Mutating a nanobody against a bacterial DUF433 protein

The target was a bacterial DUF433 domain-containing protein: MSIEIGTQAPPLQLDTDGVVRVGGTRVTLDSVVTAFSNGASAEEIVQQFPTLGLPDVYAVIAYYLGRQEEVERYLDSRREQAARIRADNETKSDQKGIRDRLMARREKGS

The starting nanobody, numbered sequentially rather than by an antibody scheme: DVQLQESGGGLVQAGGSLRLSCAASGSISSFLVVGWWRQAPGKEREFVARIKSYGGTALADSVKGRFTISIDSAENTLALQMNRLKPEDTAVYYCFAQNLTRYWGQGTQVTVSS

Backbone model:
Amino acid sequence: MSIEIGTQAPPLQLDTDGVVRVGGTRVTLDSVVTAFSNGASAEEIVQQFPTLGLPDVYAVIAYYLGRQEEVERYLDSRREQAARIRADNETKSDQKGIRDRLMARREKGS
Amino acid sequence: DVQLQESGGGLVQAGGSLRLSCAASGSISSFLVVGWWRQAPGKEREFVARIKSYGGTALADSVKGRFTISIDSAENTLALQMNRLKPEDTAVYYCFAQNLTRYWGQGTQVTVSS
């Protein structure tokens, strides 16, 4: 019996809220790409997100490597949505205003 | 295969500036991500800054407003301009380049005296 060579879809699922998740887990594409972009290896990503399998992490990185622009547009839209939600919530909390400006710098790093 | 070599480290007084460079044996523009990590004595390595081929730059919160990362495509180098240096910036600075595989330089020492 010889090996079958087939096409395999990347382990990415778009949920009903428009969030892309990895390998049937709750880990987001955002989390994997961010960790990778900050210099983590696939093995380090599995250590950080232990519900992921190493084959799935490599598949996500390979997908990202081949479709950088599309994935980056998705990630930009995700960051914009998160920023809108935080801005709405901050109108209710004066005590957290200074802290949230510091945290917002972390989200807009490029 | 890929070799990265940092330069530009040294001793500087607090408030001063240094510019680090990273030369690569292969084309820097061929990598998905290039950037800098640092490791202070007794601490784990920490992310400093990176550039993606698509998606721009990011810097750690601790260095935003003080550090700038750039690529000189003509010279095939990655640079880290470090301004308003603090003693807390004292560390060995490592260049990295990454596609599927991650490559590191050997590091350059930056020491900021108070």

All structures here, and all gains, losses and ties in binding, were computed rather than measured.

The first trial combined L32M and Y54T. The nanobody's Leu32, in CDR1, lay against target Phe36, Tyr64, Leu65 and Gln68, while Tyr54, in CDR2, met Gln68 and Glu69. Predicted binding improved, and the pair became the baseline. Met32 kept all but the Phe36 contact, and Thr54 only grazed Gln68 and Glu72. The thinner contacts do not explain the gain, and neither mutation can be credited alone.

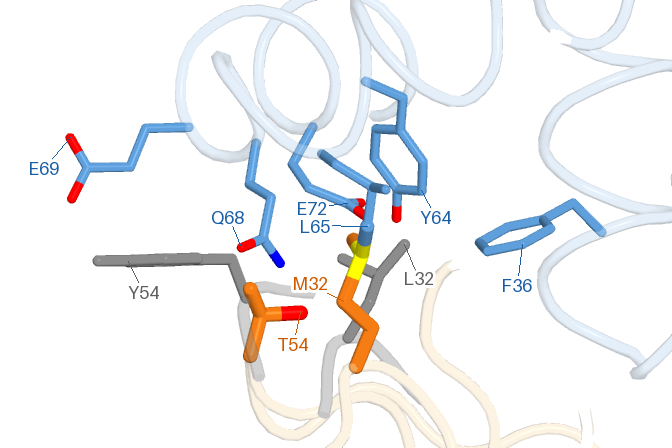
L32M and Y54T near target Tyr64, Leu65 and Gln68, with old side chains gray, new ones orange and target residues blue. These views use one predicted model apiece and draw its polar contacts as dashes; the discussion ignores those that don't recur across predictions.

Next came N99L and R102T in CDR3. Asn99 brushed target Phe36, while Arg102 hydrogen-bonded to the target's Gly39 backbone and formed a salt bridge with its Glu44. Predicted binding was far weaker, with no reliable placement of the nanobody. Threonine cannot form that salt bridge, though Leu99 may share the blame.

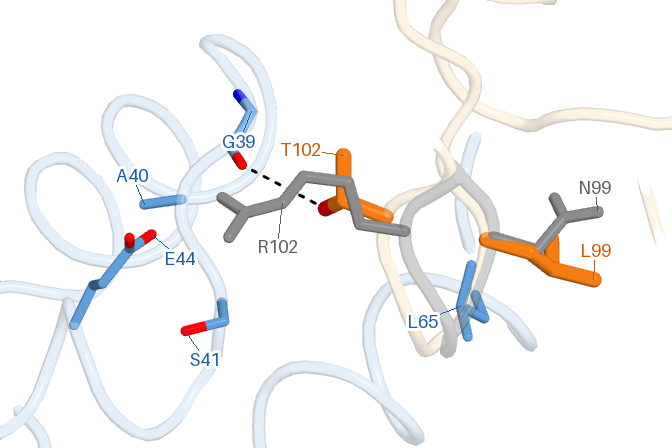
R102T and N99L with target Gly39, Glu44 and Leu65.

Q98Y and L100Y put two tyrosines into CDR3. Gln98 had touched target Phe36 and Gly39 and hydrogen-bonded to the Ala40 backbone, and Leu100 had rested on target Tyr58 and Ile61. The model judged this variant less likely to bind and could not settle on a complex. Either ring may have been too bulky.

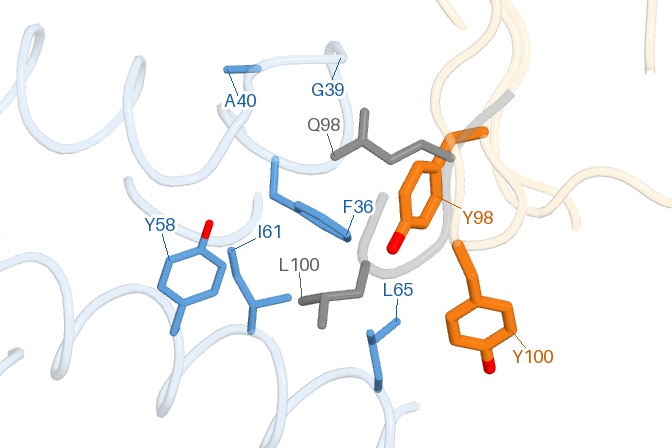
Q98Y and L100Y among target Phe36, Ala40, Tyr58 and Ile61.

R50K changed a CDR2 arginine that leaned on target Ser37 and hydrogen-bonded to Asn38. Predicted binding fell sharply, leaving the binding geometry uncertain. Lysine preserves the charge, so the site probably needs arginine's reach or its flat, hydrogen-bonding tip.

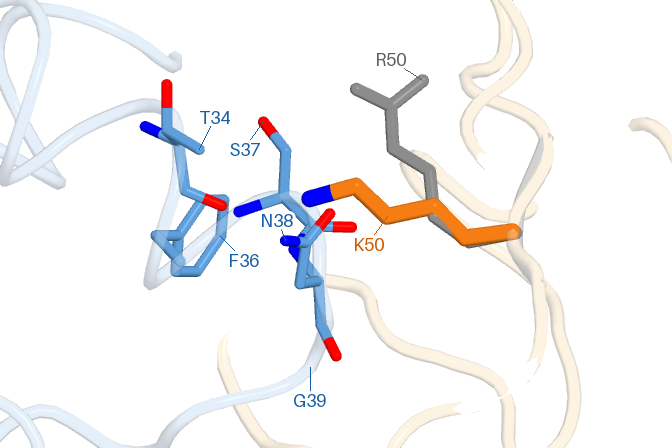
R50K, overlaid on the earlier design's pose, near target Ser37 and Asn38.

R102D reversed the charge of the residue linking CDR3 to target Gly39 and Glu44. By the model, the nanobody was much less likely to bind, and no dependable complex emerged. Aspartate cannot donate the hydrogen bond and would be expected to repel Glu44.

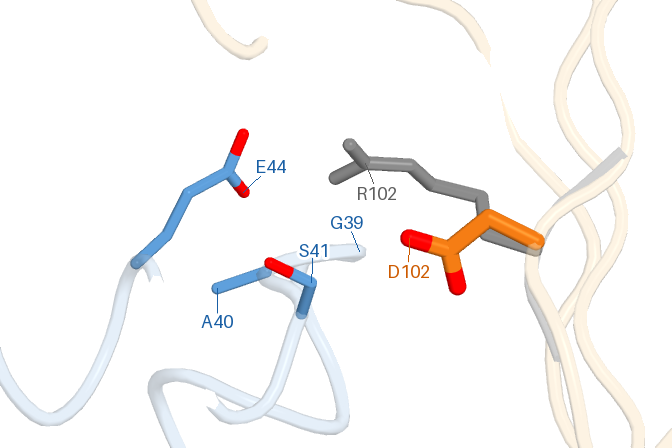
R102D, overlaid on the earlier design's pose, near target Gly39 and Glu44.

R102H tried histidine in place of the same Gly39 and Glu44 partner. Predicted binding was reduced, and the placement was again doubtful. Histidine can donate a hydrogen bond, but it is shorter and mostly uncharged at neutral pH, likely making it a poor substitute.

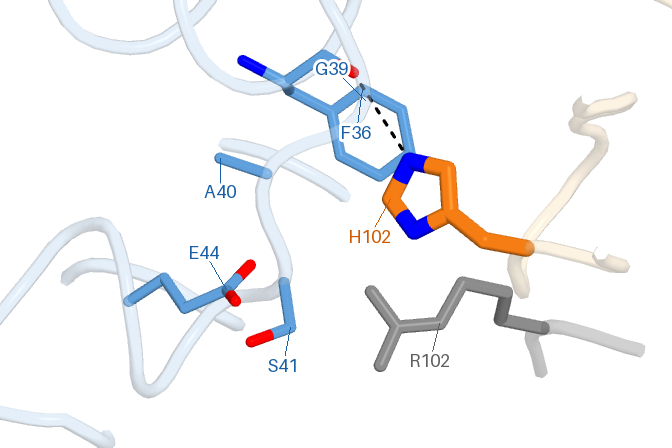
R102H beside target Gly39 and Glu44.

F96A trimmed the phenylalanine at the base of CDR3 that covered target Gly39. Predicted binding was much weaker, without a trustworthy structure for the complex. Glycine leaves its backbone exposed to a flat ring, and a methyl group presumably could not fill that space.

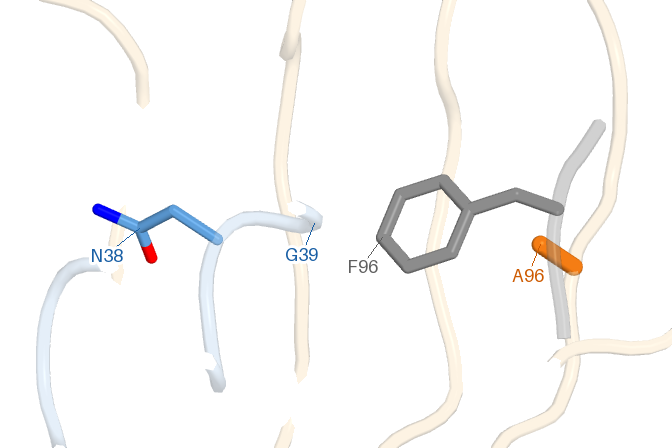
F96A opposite target Asn38 and Gly39.

The next trial paired K52T with R102L. Lys52, in CDR2, formed a salt bridge with target Glu72, albeit near the like-charged Arg79, and Arg102 held Gly39 and Glu44. Predicted binding dropped steeply, and the model found no convincing fit. Removing both salt bridges is a plausible cause, but their shares cannot be separated here.

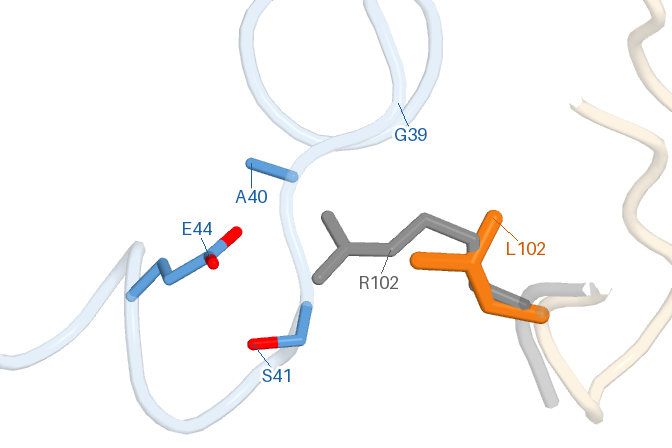
R102L, overlaid on the earlier design's pose, near target Gly39 and Glu44.

M32P replaced the CDR1 methionine that touched target Tyr64, Leu65 and Gln68. Predicted binding was stronger, and proline joined Thr54 in the baseline. Pro32 touched only Leu65. Elsewhere, the nanobody's Trp37 gained contact with target Gly39, and its Leu100 traded Tyr58 for Leu65. Proline restricts the backbone, so it may have held CDR1 in a helpful shape.

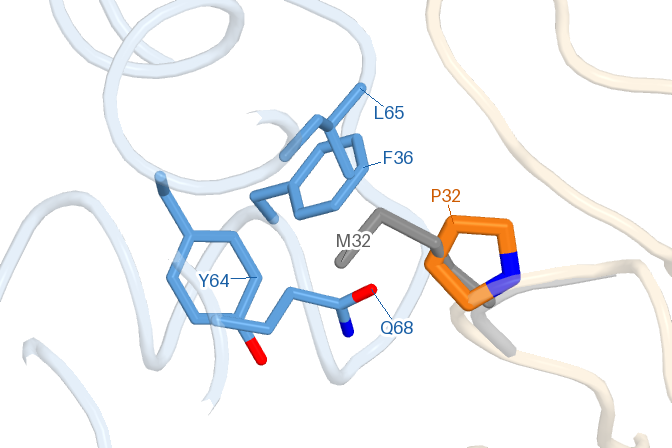
M32P facing target Tyr64, Leu65 and Gln68.

F96E and Q98R introduced charges where Phe96 covered target Gly39 and Gln98 engaged Phe36, Gly39 and Ala40. The variant was far less likely to bind, by the model. Arg98 hydrogen-bonded to the backbones of all three, but Glu96 made no lasting contact. Nanobody Trp37 lost its hydrogen bond to the Asn38 backbone, and Arg102 lost its salt bridge. The new bonds apparently could not offset these losses.

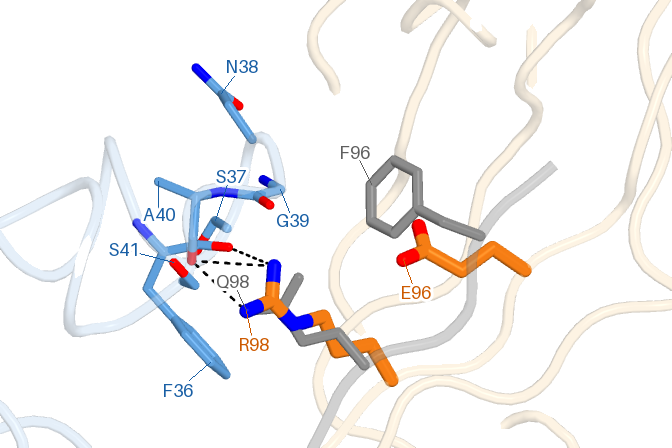
Q98R and F96E along target Phe36, Gly39 and Ala40.

F96G removed the side chain over target Gly39 altogether. Predicted binding weakened, and Gly96 had no consistent contact with the target. As with alanine, the missing ring was the likely cause, although the contacts do not show why this drop was smaller.

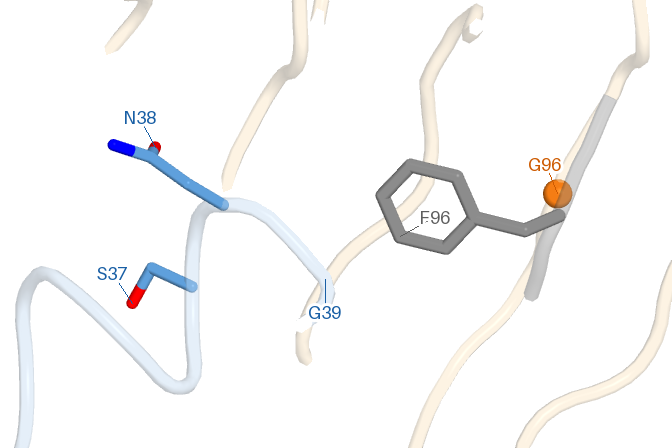
F96G across from target Asn38 and Gly39.

V33L enlarged a CDR1 valine that sat against target Ser37. Predicted binding was reduced. Leu33 still touched Ser37, and nanobody Lys52 gained a hydrogen bond to it, but Arg50 lost its bond to target Asn38 and Thr54 shifted from Glu72 toward Gln68. The longer side chain may have nudged CDR2 out of place.

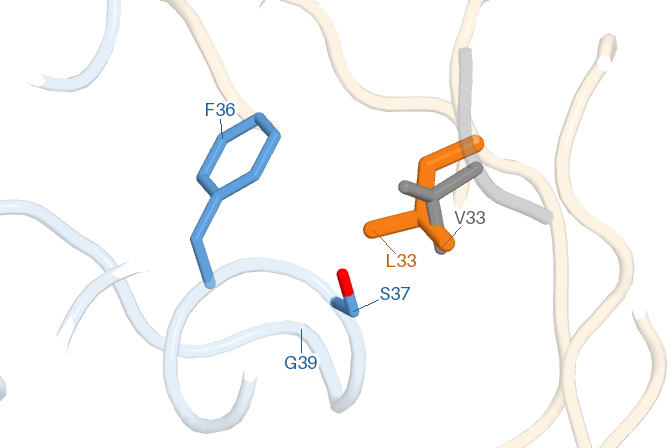
V33L next to target Ser37.

K52N and R102Y together replaced the nanobody's partners for target Glu72 and Glu44. The model rated binding far less likely and gave no firm placement. Both new residues can form hydrogen bonds, but neither supplies the positive charge those glutamates seem to favor.

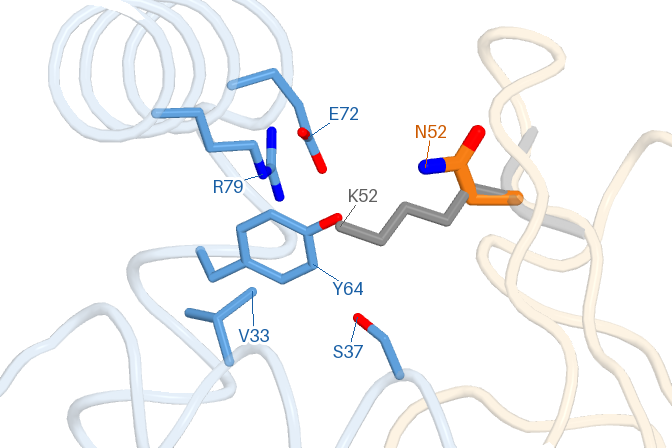
K52N, overlaid on the earlier design's pose, near target Ser37, Glu72 and Arg79.

R102I put a branched hydrophobe where arginine had bonded to target Gly39 and Glu44. Predicted binding was weaker. Ile102 only skimmed Gly39, and nanobody Trp37 lost its contact there, although Pro32 picked up target Gln68. Losing both of arginine's polar links probably outweighed that addition.

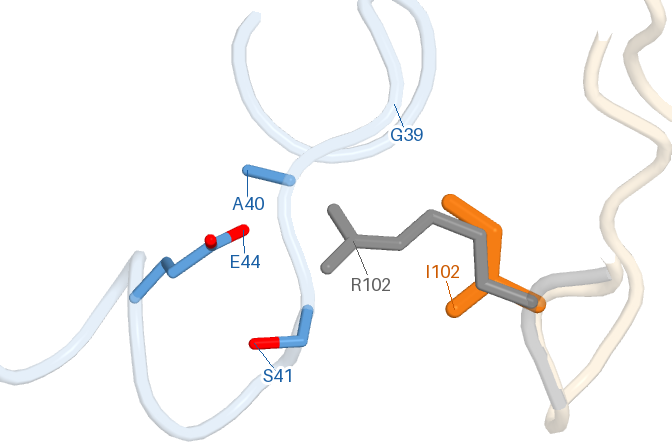
R102I near target Gly39 and Glu44.

N99Q lengthened a CDR3 residue that lightly touched target Phe36 and Leu65. Predicted binding improved, and the mutation was carried into the baseline. Gln99 remained at the fringe, now also brushing Ile61. Nanobody Gln98 gained a hydrogen bond to the Phe36 backbone, Lys52 gained one to Ser37, and Leu100 returned from Leu65 to Tyr58, while Arg50 lost its bond to Asn38. The benefit may have come from how these neighbors settled.

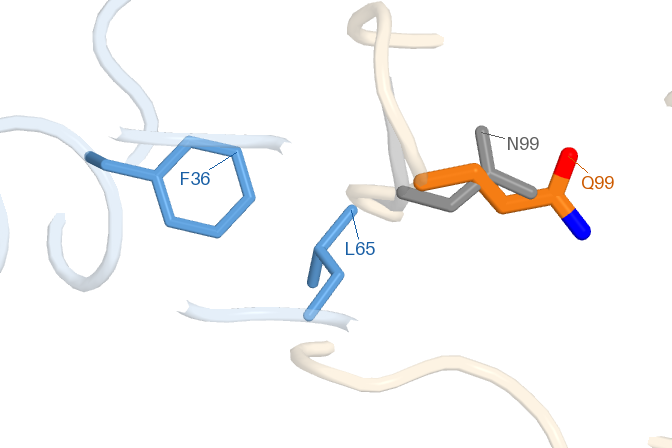
N99Q beside target Phe36 and Leu65.

K52G removed the lysine that now bonded to both Ser37 and Glu72 on the target. Predicted binding was far weaker, and the complex could not be modelled reliably. This single mutation suggests that the lysine mattered despite nearby target Arg79, though glycine may also have loosened CDR2.

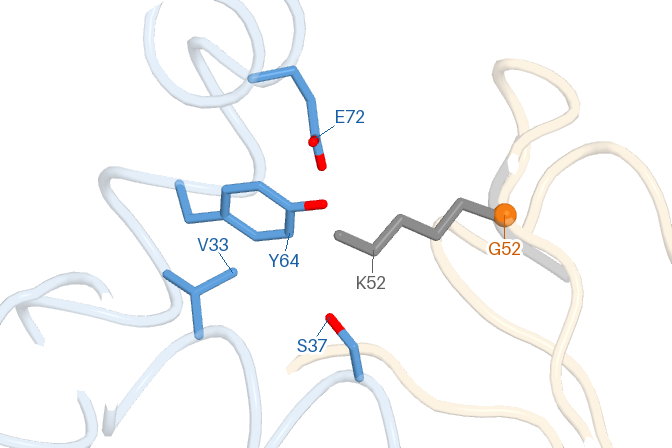
K52G, overlaid on the earlier design's pose, near target Ser37 and Glu72.

F96T and R102S put small polar residues in place of the ring over target Asn38 and Gly39 and the arginine reaching Glu44. The model made this variant much less likely to bind, with no clear pose. Both positions had resisted single substitutions, so either change could have been responsible.

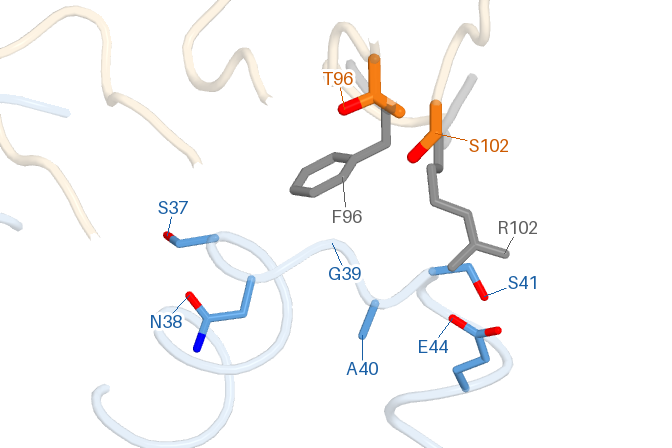
R102S and F96T around target Asn38, Gly39 and Glu44.

P32I exchanged the proline touching target Leu65 for isoleucine. Predicted binding declined. Ile32 reached Phe36, Tyr64, Leu65 and Gln68, as the original leucine had, but nanobody Lys52 lost its bond to Ser37 and Thr54 lost contact with Glu72. Loop shape seemed to matter more here than contact area.

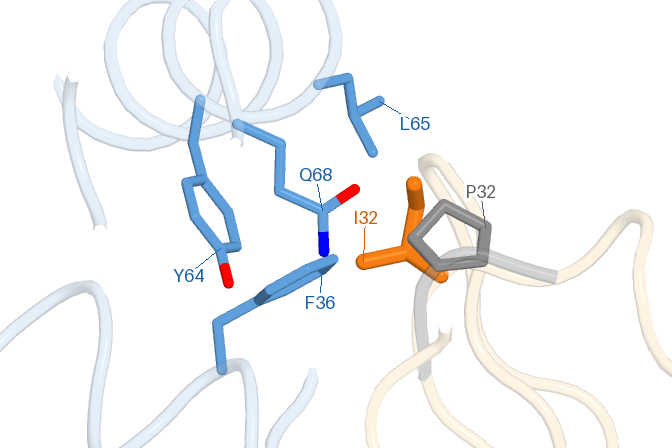
P32I against target Phe36, Tyr64, Leu65 and Gln68.

R102Y, this time alone, replaced the arginine holding target Gly39 and Glu44. Predicted binding was greatly reduced, with no credible placement. Tyrosine was thus damaging even without K52N, probably because a neutral ring cannot replace the salt bridge.

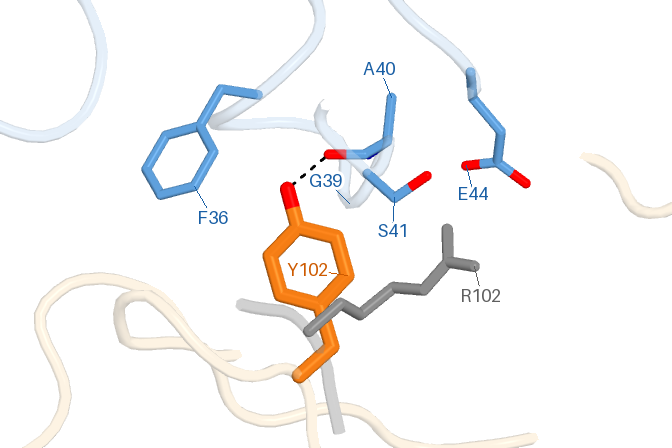
R102Y close to target Gly39 and Glu44.

The best design carried Pro32, Thr54 and Gln99. Its predicted binding was far stronger than the start's, with moderate confidence in the modelled interface.

Its sequence was: DVQLQESGGGLVQAGGSLRLSCAASGSISSFPVVGWWRQAPGKEREFVARIKSTGGTALADSVKGRFTISIDSAENTLALQMNRLKPEDTAVYYCFAQQLTRYWGQGTQVTVSS

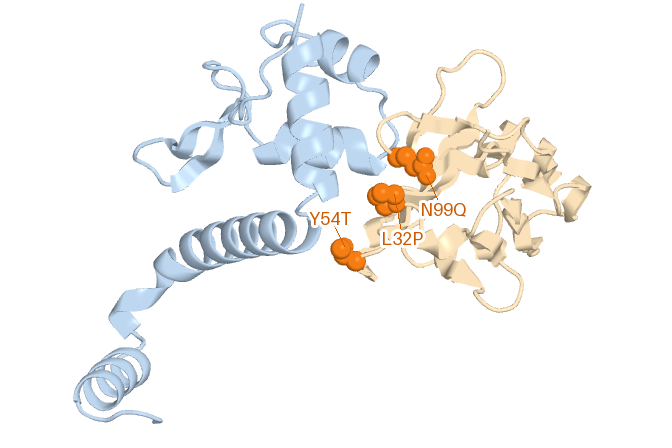
The final complex, with the target pale blue, the nanobody pale orange and the side chains changed from the start as orange spheres.

The predictions favor a nanobody that grips the target from Phe36 to Ala40 and pairs with a glutamate on either side. That means Arg102 for Glu44 and the Gly39 backbone, Lys52 for Glu72 and Ser37, Arg50 rather than lysine against Ser37, and the Phe96 ring over Asn38 and Gly39. Gln98 adds backbone hydrogen bonds, and Leu100 covers the target's hydrophobic Tyr58, Ile61 and Ala62, though neither was tested alone. Framework Trp37 and Phe47, never mutated, also meet target Asn38.

At the edges, the predictions favor proline at 32, compact valine at 33 and glutamine at 99, with threonine at 54 supported only as part of a pair. They argue against removing either salt bridge, shrinking Phe96, putting tyrosines at both 98 and 100, or enlarging CDR1 side chains simply to touch more of the target.